# Residue replacements in a minibinder for DNA-deoxyinosine glycosylase

The target is DNA-deoxyinosine glycosylase from Enterococcaceae.

Target sequence: MKKGLDPIFNQDTNILVLGSAPSEQSLKKQQYYGNNGNQFWKMLFNYYNVPFETDYNKRVNFLLDHHIGLWDVYHLFEREGSLDTSFKTVELNDFSQILTQADIKLIITNGKKAYDEVINNQLFPEIKIVPCISTSGAANGQMEKRKMQWEEALEMVDKEF

Starting binder sequence: QPDLSDLSPEQQEAMKRMIEIVKEKAKEGFASFDDMVKKARPELEALMKPFTEDQQIDLGDYLYDVFEEGKDQ

Predicted starting complex, target first:
Amino acid sequence: MKKGLDPIFNQDTNILVLGSAPSEQSLKKQQYYGNNGNQFWKMLFNYYNVPFETDYNKRVNFLLDHHIGLWDVYHLFEREGSLDTSFKTVELNDFSQILTQADIKLIITNGKKAYDEVINNQLFPEIKIVPCISTSGAANGQMEKRKMQWEEALEMVDKEF
Amino acid sequence: QPDLSDLSPEQQEAMKRMIEIVKEKAKEGFASFDDMVKKARPELEALMKPFTEDQQIDLGDYLYDVFEEGKDQ
Repeated sequence: MKKGLDPIFNQDTNILVLGSAPSEQSLKKQQYYGNNGNQFWKMLFNYYNVPFETDYNKRVNFLLDHHIGLWDVYHLFEREGSLDTSFKTVELNDFSQILTQADIKLIITNGKKAYDEVINNQLFPEIKIVPCISTSGAANGQMEKRKMQWEEALEMVDKEF
Repeated sequence: QPDLSDLSPEQQEAMKRMIEIVKEKAKEGFASFDDMVKKARPELEALMKPFTEDQQIDLGDYLYDVFEEGKDQ
């Protein structure tokens, strides 16, 4: 059994970005989207038109200053192999904790698996869900479509909050 | 650590082939991604060989996305 990362948020967080489970590199580093090929951090800094920050803690502070939080759907999970996505999902995260501490107005799902879990388990029945193409390097063949989806999702936040 | 945005020509071809296989298999009526993988495992595992274990996990997660999107077509 592997345990997912703790959520990143504060009381001013209005957007929650959800993946399914962290990569092995992200677990080893204890950092969200910590594998080098993941485009999440680069995309975020490009969207706000500021220089990329190499220090993880400063990237997290920047994220929080923009009212964005990070978590994943799975609390406890197990992989049998690289091709086996049969997470024997032992436990999903308890989202009531973040929902009672912050006014979450938008859920952005990072990848299809996270979206499917959110919809199939009705995790956020009263909150708008925006699916986005995964920021994994494996999805770079869809780079332009992905860029448009993520920018559109982030623009919803800037216009509504 | 190697990432999937900086692939060799061999890795790029293997990734393209895996995506094509999964897109085609998604239309065959498998109950789940894991059921599809059971049928395609020897070929998909062979194509995974040029990648590190961490890259293979990222690819597997993306191939799930490809499969689920392909079922809707």

All structures and binding outcomes here are computed predictions, not measurements.

## Trial 1: Y62I + Y64Q

By the model's reckoning, the Y62I + Y64Q variant is a weaker binder than the starting design, which remains the running best. Both replacements remove an aromatic ring from binder helix 3, leaving a branched aliphatic side chain at 62 and a flexible amide at 64. Neither design is placed reliably on the target, so no particular contact can be blamed.

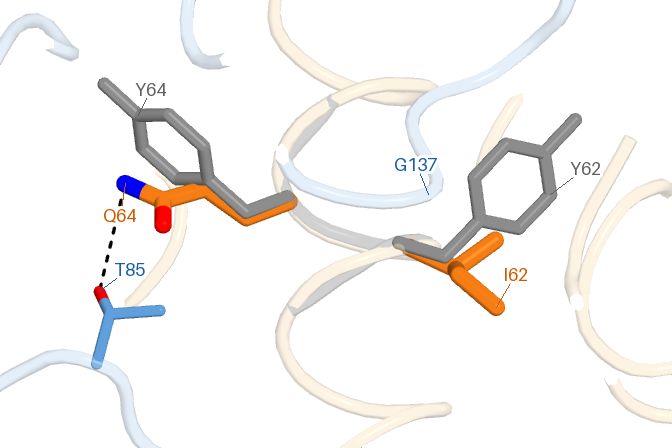
Y62I + Y64Q near target T85 and G137, with the earlier binder overlaid on the new pose, old side chains in gray, new ones in orange and target residues in blue. In every panel, a dashed line is a polar contact in that particular model; the text follows the consensus of the predictions, so the two can differ.

## Trial 2: Y64Q

Bottom line on Y64Q: poorer predicted binding, and the starting design stays. The binding mode is again uncertain, but this trial shows that replacing Y64 is unfavorable even with Y62 intact. Glutamine can still form hydrogen bonds, which suggests that polarity alone does not substitute for tyrosine here.

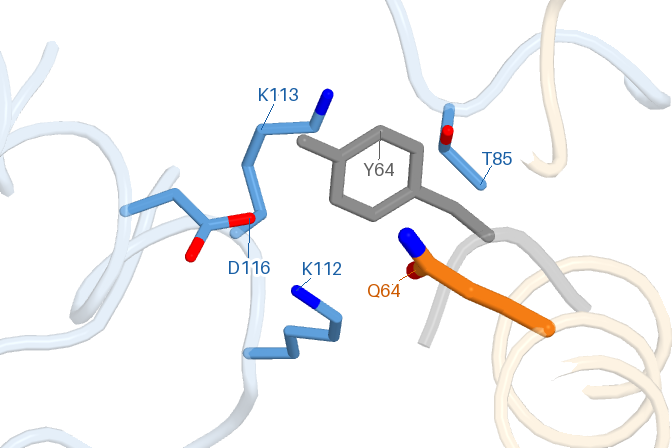
Y64Q with target T85, K112, K113 and D116.

## Trial 3: D34E + R41Y

D34E + R41Y likely disfavors complex formation, according to the model, and is dropped. In binder helix 2, the pair lengthens an acidic side chain and exchanges a positive charge for an aromatic ring. There are no dependable contacts to explain the decline, and the two effects cannot be separated.

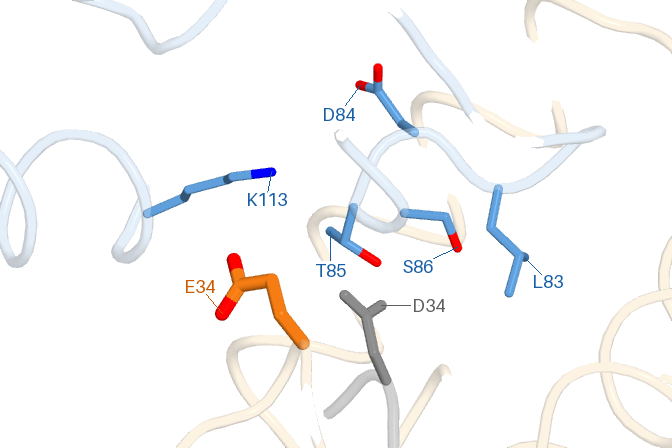
D34E with target L83, D84, T85, S86 and K113.

## Trial 4: Y64F

Note: Y64F is expected to weaken the complex with the target, so it is not kept. Phenylalanine preserves the ring and removes only the hydroxyl. Although the pose remains unresolved, this result and Y64Q together suggest that binder position 64 needs both an aromatic surface and a polar tip.

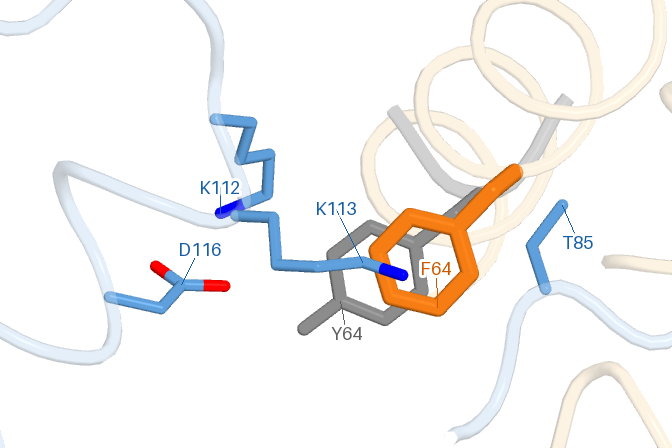
Y64F with target T85, K112, K113 and D116.

## Trial 5: D61N

By the model's reckoning, the D61N variant is about as good a binder as the running best, and it is not adopted. The replacement removes a negative charge from binder helix 3 with little change in shape. Since neither design docks convincingly, the tie says little about the value of that charge in a well-formed interface.

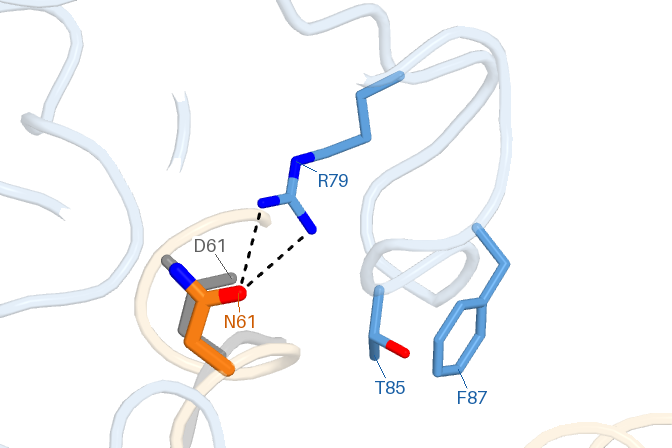
D61N with target R79, T85 and F87.

## Trial 6: L4I

Bottom line on L4I: predicted binding is essentially unaffected, and L4 stays. Isoleucine moves the branch point of this side chain in the binder's N-terminal loop while keeping its size and hydrophobicity. The binder's placement is uncertain both before and after this conservative change.

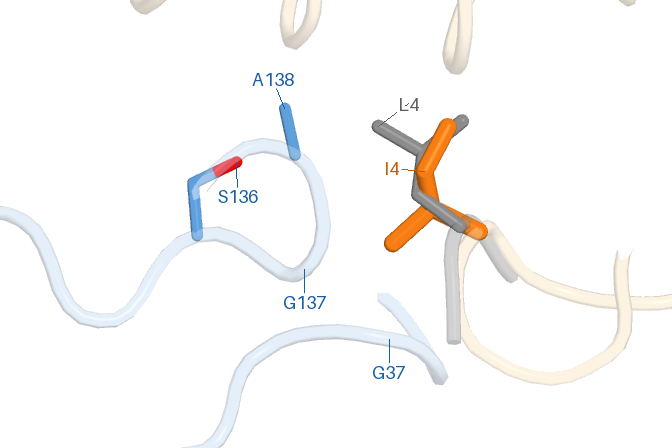
L4I with target G37, S136, G137 and A138.

## Trial 7: E68S

E68S likely favors complex formation in the model, and the variant becomes the running best. With glutamate at this helix 3 position, the binder has no well-defined binding mode. With serine it acquires one, in which S68 rests against target K112.

Target D116 is also nearby. A plausible reading is that a long, negatively charged side chain fits poorly beside that carboxylate, despite the neighboring lysine, whereas a small neutral one lets the helix settle.

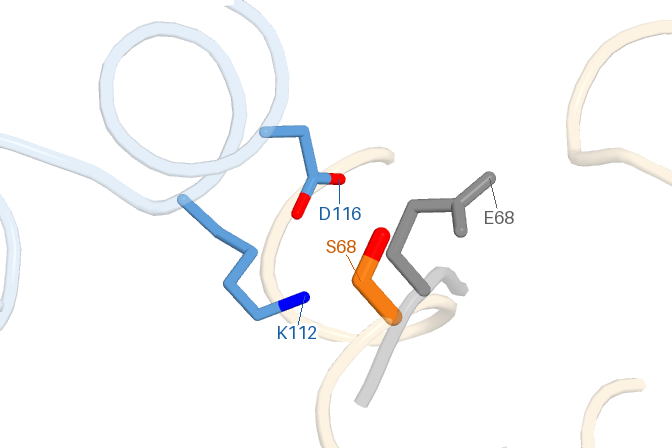
E68S with target K112 and D116.

## Trial 8: L63N

Note: L63N is expected to weaken the complex greatly, and it is discarded. Binder L63, in helix 3, only grazes target L83, yet with asparagine the binder no longer docks reliably. So slight a contact hardly explains the loss. Leucine may instead support the binder's own helical packing, a role for which a short polar side chain is poorly suited.

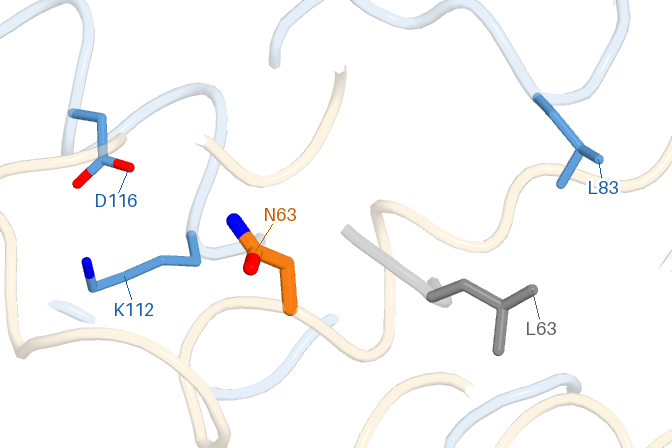
L63N with target L83, K112 and D116, the variant overlaid on the earlier design's pose.

## Trial 9: S68D + G70L

By the model's reckoning, the S68D + G70L variant is a far weaker binder than the running best, so neither replacement is retained. Before the change, binder S68 lies against target K112, while G70, also in helix 3, has no persistent target contact. Afterward the pose is unresolved.

Aspartate returns a negative charge to position 68, and repulsion from target D116 would be consistent with trial 7. This pair alone cannot establish which replacement is responsible.

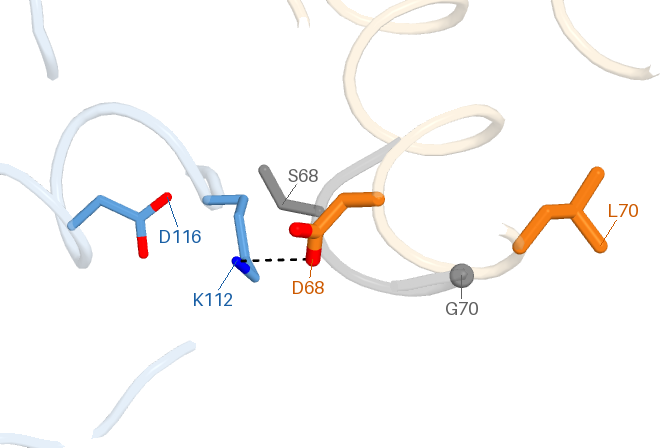
S68D + G70L with target K112 and D116.

## Trial 10: Q1T

Bottom line on Q1T: little change in predicted binding, and the running best stands. The binder's N-terminal glutamine brushes target Q25, whereas the shorter threonine makes no lasting contact. Elsewhere, binder D3 loses its packing against target N36, and binder D34 loses contact with target S86 but also escapes the like charge of target D84. These shifts may offset one another or simply matter little.

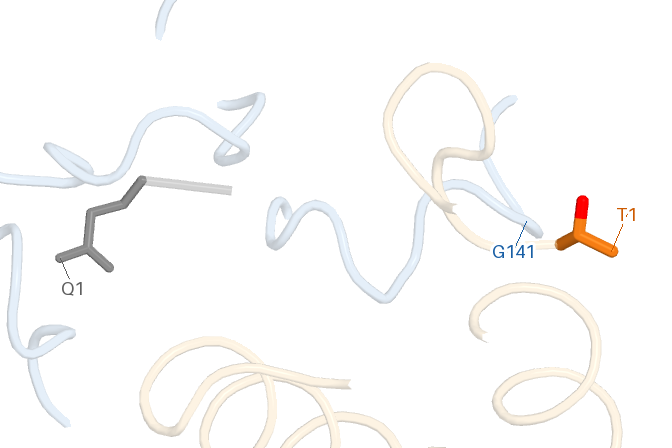
Q1T near target G141, with the earlier binder overlaid on the new pose.

## Trial 11: D3N + Y64Q

D3N + Y64Q likely disfavors complex formation to a large degree, as modelled, and is set aside. In the running best, binder D3 in the N-terminal loop sits against target N36 and G37 and hydrogen-bonds to the G37 backbone. Binder Y64 lies against target T85, K112 and K113 and hydrogen-bonds to D116. The variant has no dependable pose.

These contacts offer a reason for the earlier results at position 64: glutamine lacks the broad ring, and phenylalanine lacks the hydrogen-bond donor. Y64Q probably contributes to the loss here too, but the share due to D3N is unknown.

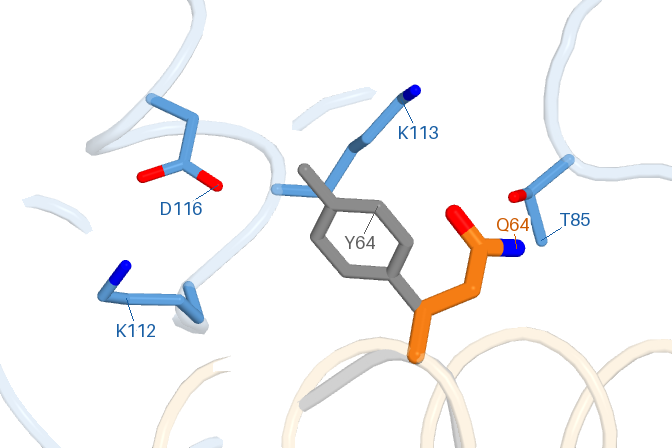
Y64Q with target T85, K112, K113 and D116, the variant overlaid on the earlier design's pose.

## Trial 12: L63V

Note: L63V is expected to weaken the complex with the target, and L63 is retained. Leucine's marginal contact with target L83 again gives way to an uncertain binding mode. Valine is hydrophobic but smaller and less favorable in a helix. Its penalty is milder than that of asparagine, suggesting that nonpolar character helps at this position and that leucine's size or helix preference also matters.

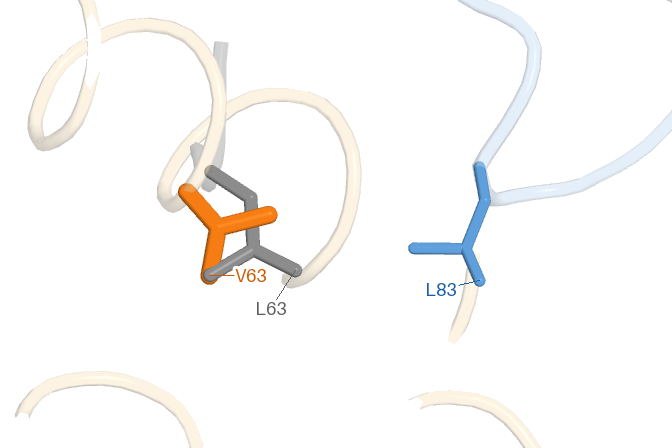
L63V with target L83.

## Trial 13: Y64E

By the model's reckoning, the Y64E variant is a much weaker binder than the running best, and it is not carried forward. Tyrosine's packing against target T85, K112 and K113 and its hydrogen bond to D116 give way to an unresolved pose. Glutamate might seem suited to the lysines, but it removes the ring and would put a negative charge near D116. Like glutamine and phenylalanine, it cannot supply both aromatic packing and a hydroxyl.

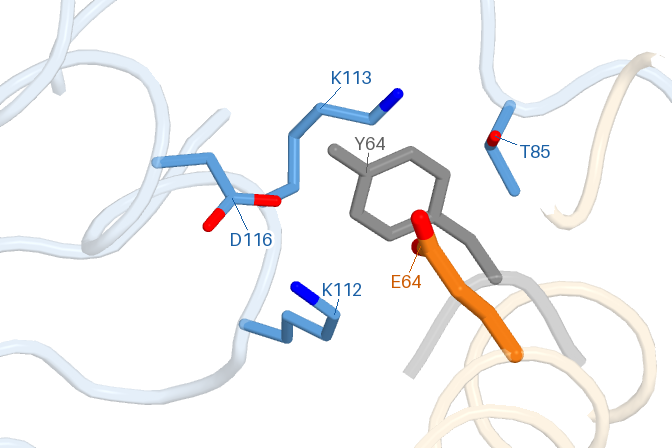
Y64E with target T85, K112, K113 and D116.

## Trial 14: L4W + D58E

Bottom line on L4W + D58E: greatly improved predicted binding, and the variant becomes the running best. In the binder's N-terminal loop, L4 contacts only target A138, while W4 spreads across G37, G137 and A138. Glycine and alanine leave the backbone accessible, which plausibly suits a broad, flat indole. Isoleucine, which brought no gain in trial 6, offers no such added surface.

In binder helix 3, D58 only skims target S23, N35 and A138. E58 hydrogen-bonds to target N35 and S136, apparently helped by its extra methylene.

Elsewhere, binder M15 gains packing against target A138, and binder Y62 against target Q142. Binder D34 gives up its packing on target S86 and moves away from the like charge of target D84. Both replacements form new contacts, and neither is tested alone, so the gain belongs to the pair.

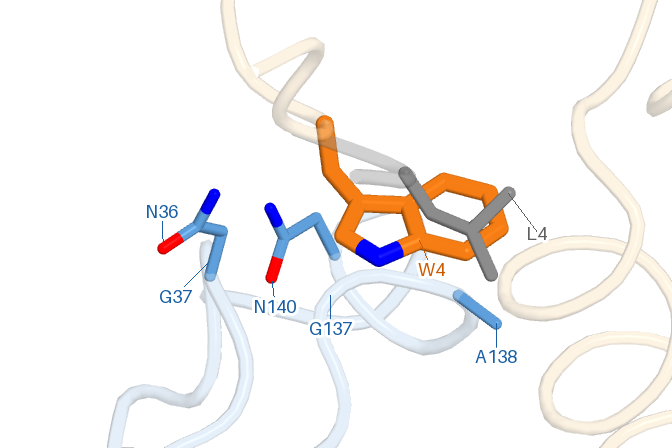
L4W with target N36, G37, G137, A138 and N140.

## Trial 15: G60A + Y62F

G60A + Y62F likely disfavors complex formation in the model, and both helix 3 replacements are dropped. Binder G60 lightly touches target S82, L83 and T85, while A60 makes firmer contact with L83. Binder Y62 lies against target A138, A139 and Q142 and hydrogen-bonds to Q142. F62 keeps the alanine contacts but loses Q142 altogether.

Binder D34 gains packing and a backbone hydrogen bond at target S86, and binder E45 now meets target L83, but these additions do not compensate. The missing hydroxyl is a plausible cause, although the methyl added at position 60 could also shift the helix unfavorably.

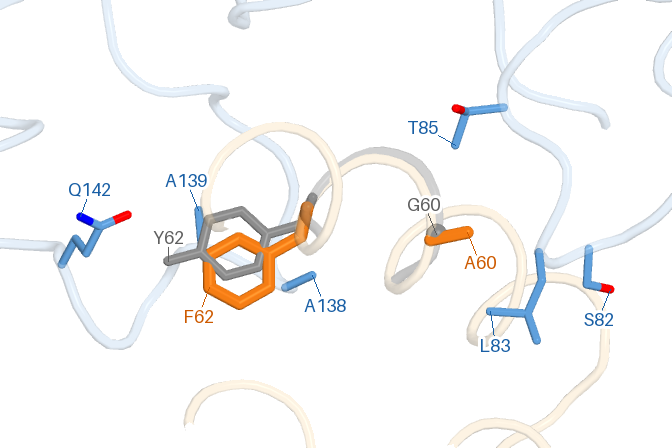
G60A + Y62F with target S82, L83, T85, A138, A139 and Q142.

## Trial 16: G70L

Note: G70L is expected to strengthen the complex with the target, and it joins the running best. Neither glycine nor leucine at this position makes sustained contact with the target, so the effect appears indirect. Leucine favors helix formation more than glycine does and may steady the end of binder helix 3.

Nearby, binder D65 gains a hydrogen bond to the backbone of target K113, although binder D72 comes close to the like charge of target D116. The result also points to S68D as the likelier source of the loss in trial 9, with the caveat that the background has since changed.

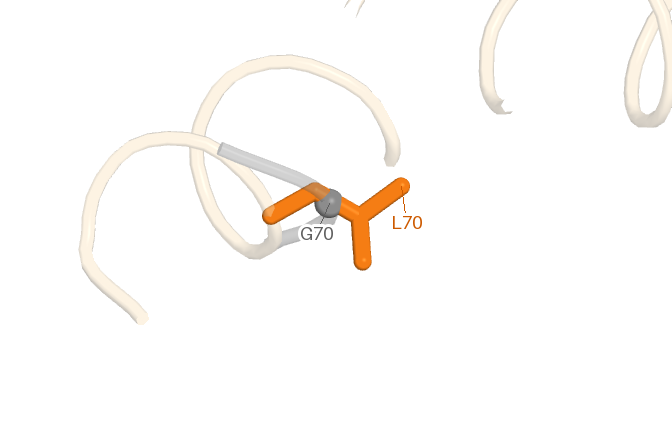
G70L, with no target residue close enough to be drawn.

## Trial 17: V37L

By the model's reckoning, the V37L variant binds about as well as the running best, so V37 stays. Both side chains, in binder helix 2, make hydrophobic contact with target L83. With leucine, binder F33 loses its contact with target T85. The position appears to tolerate either aliphatic residue, with no net benefit from the extra bulk.

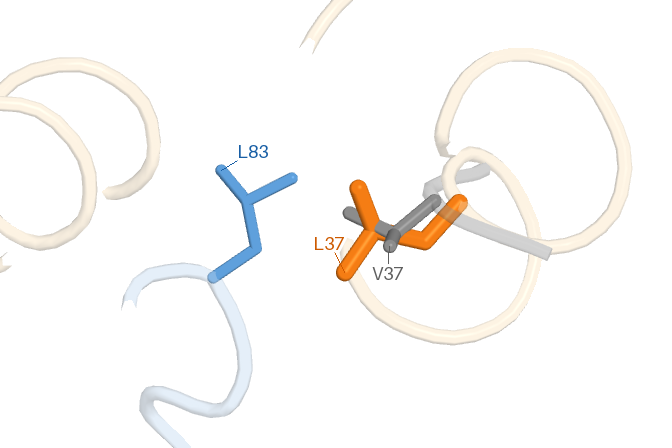
V37L with target L83.

## Trial 18: D54H + Q56E

Bottom line on D54H + Q56E: predicted binding is about the same, and the pair is not adopted. In binder helix 3, D54 grazes target E24 and Q25, whereas H54 rests against Q25. Binder position 56 makes only glancing contact with target S82, whether as glutamine or glutamate. Binder P2 loses its backbone hydrogen bond to target N36, which may cancel any benefit from the histidine.

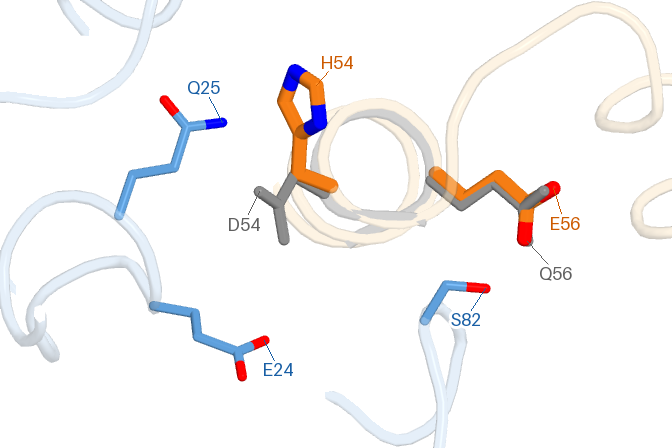
D54H + Q56E with target E24, Q25 and S82.

## The overall best design

The best design is the one from trial 16, carrying L4W + D58E + E68S + G70L. It is predicted to bind far better than the starting design, and its interface is modelled with confidence.

Final binder sequence: QPDWSDLSPEQQEAMKRMIEIVKEKAKEGFASFDDMVKKARPELEALMKPFTEDQQIELGDYLYDVFSELKDQ

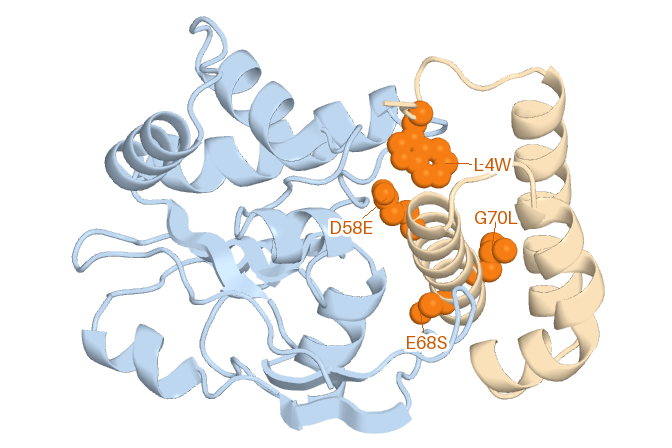
The whole final complex, with the target in pale blue, the binder in pale orange and the side chains that differ from the start as orange spheres.

## What this target wants from a binder

The predictions favor an interface built mainly on binder helix 3. The best-supported requirement is tyrosine at 64, which lies against target T85 and K113 and hydrogen-bonds to D116. Position 68 favors a small neutral residue, with serine hydrogen-bonding to target K112 and D116. Tyrosine also appears suited to 62, where it covers target A138 and A139 and hydrogen-bonds to Q142.

Acidic side chains fit where they have suitable partners. Binder E58 reaches target N35 and S136, and binder D65 hydrogen-bonds to the backbone of target K112 and K113. Binder D61 and D72 form salt bridges with target R79 and K112, respectively, though their contribution to the final design is untested.

Nonpolar contacts flank this helix. Binder W4, favored jointly with E58, covers target G37, G137 and A138, with binder M15 also touching A138. Binder V37, L44 and M48 gather around target L83, and binder F33 meets target T85. Leucine is favored at binder positions 63 and 70, probably for support of the binder's own structure.

The predictions argue against acidic residues at 64 or 68, against removing either the ring or the hydroxyl of Y64, and against shorter or polar substitutes for L63. More tentatively, they also discourage removing the hydroxyl of Y62.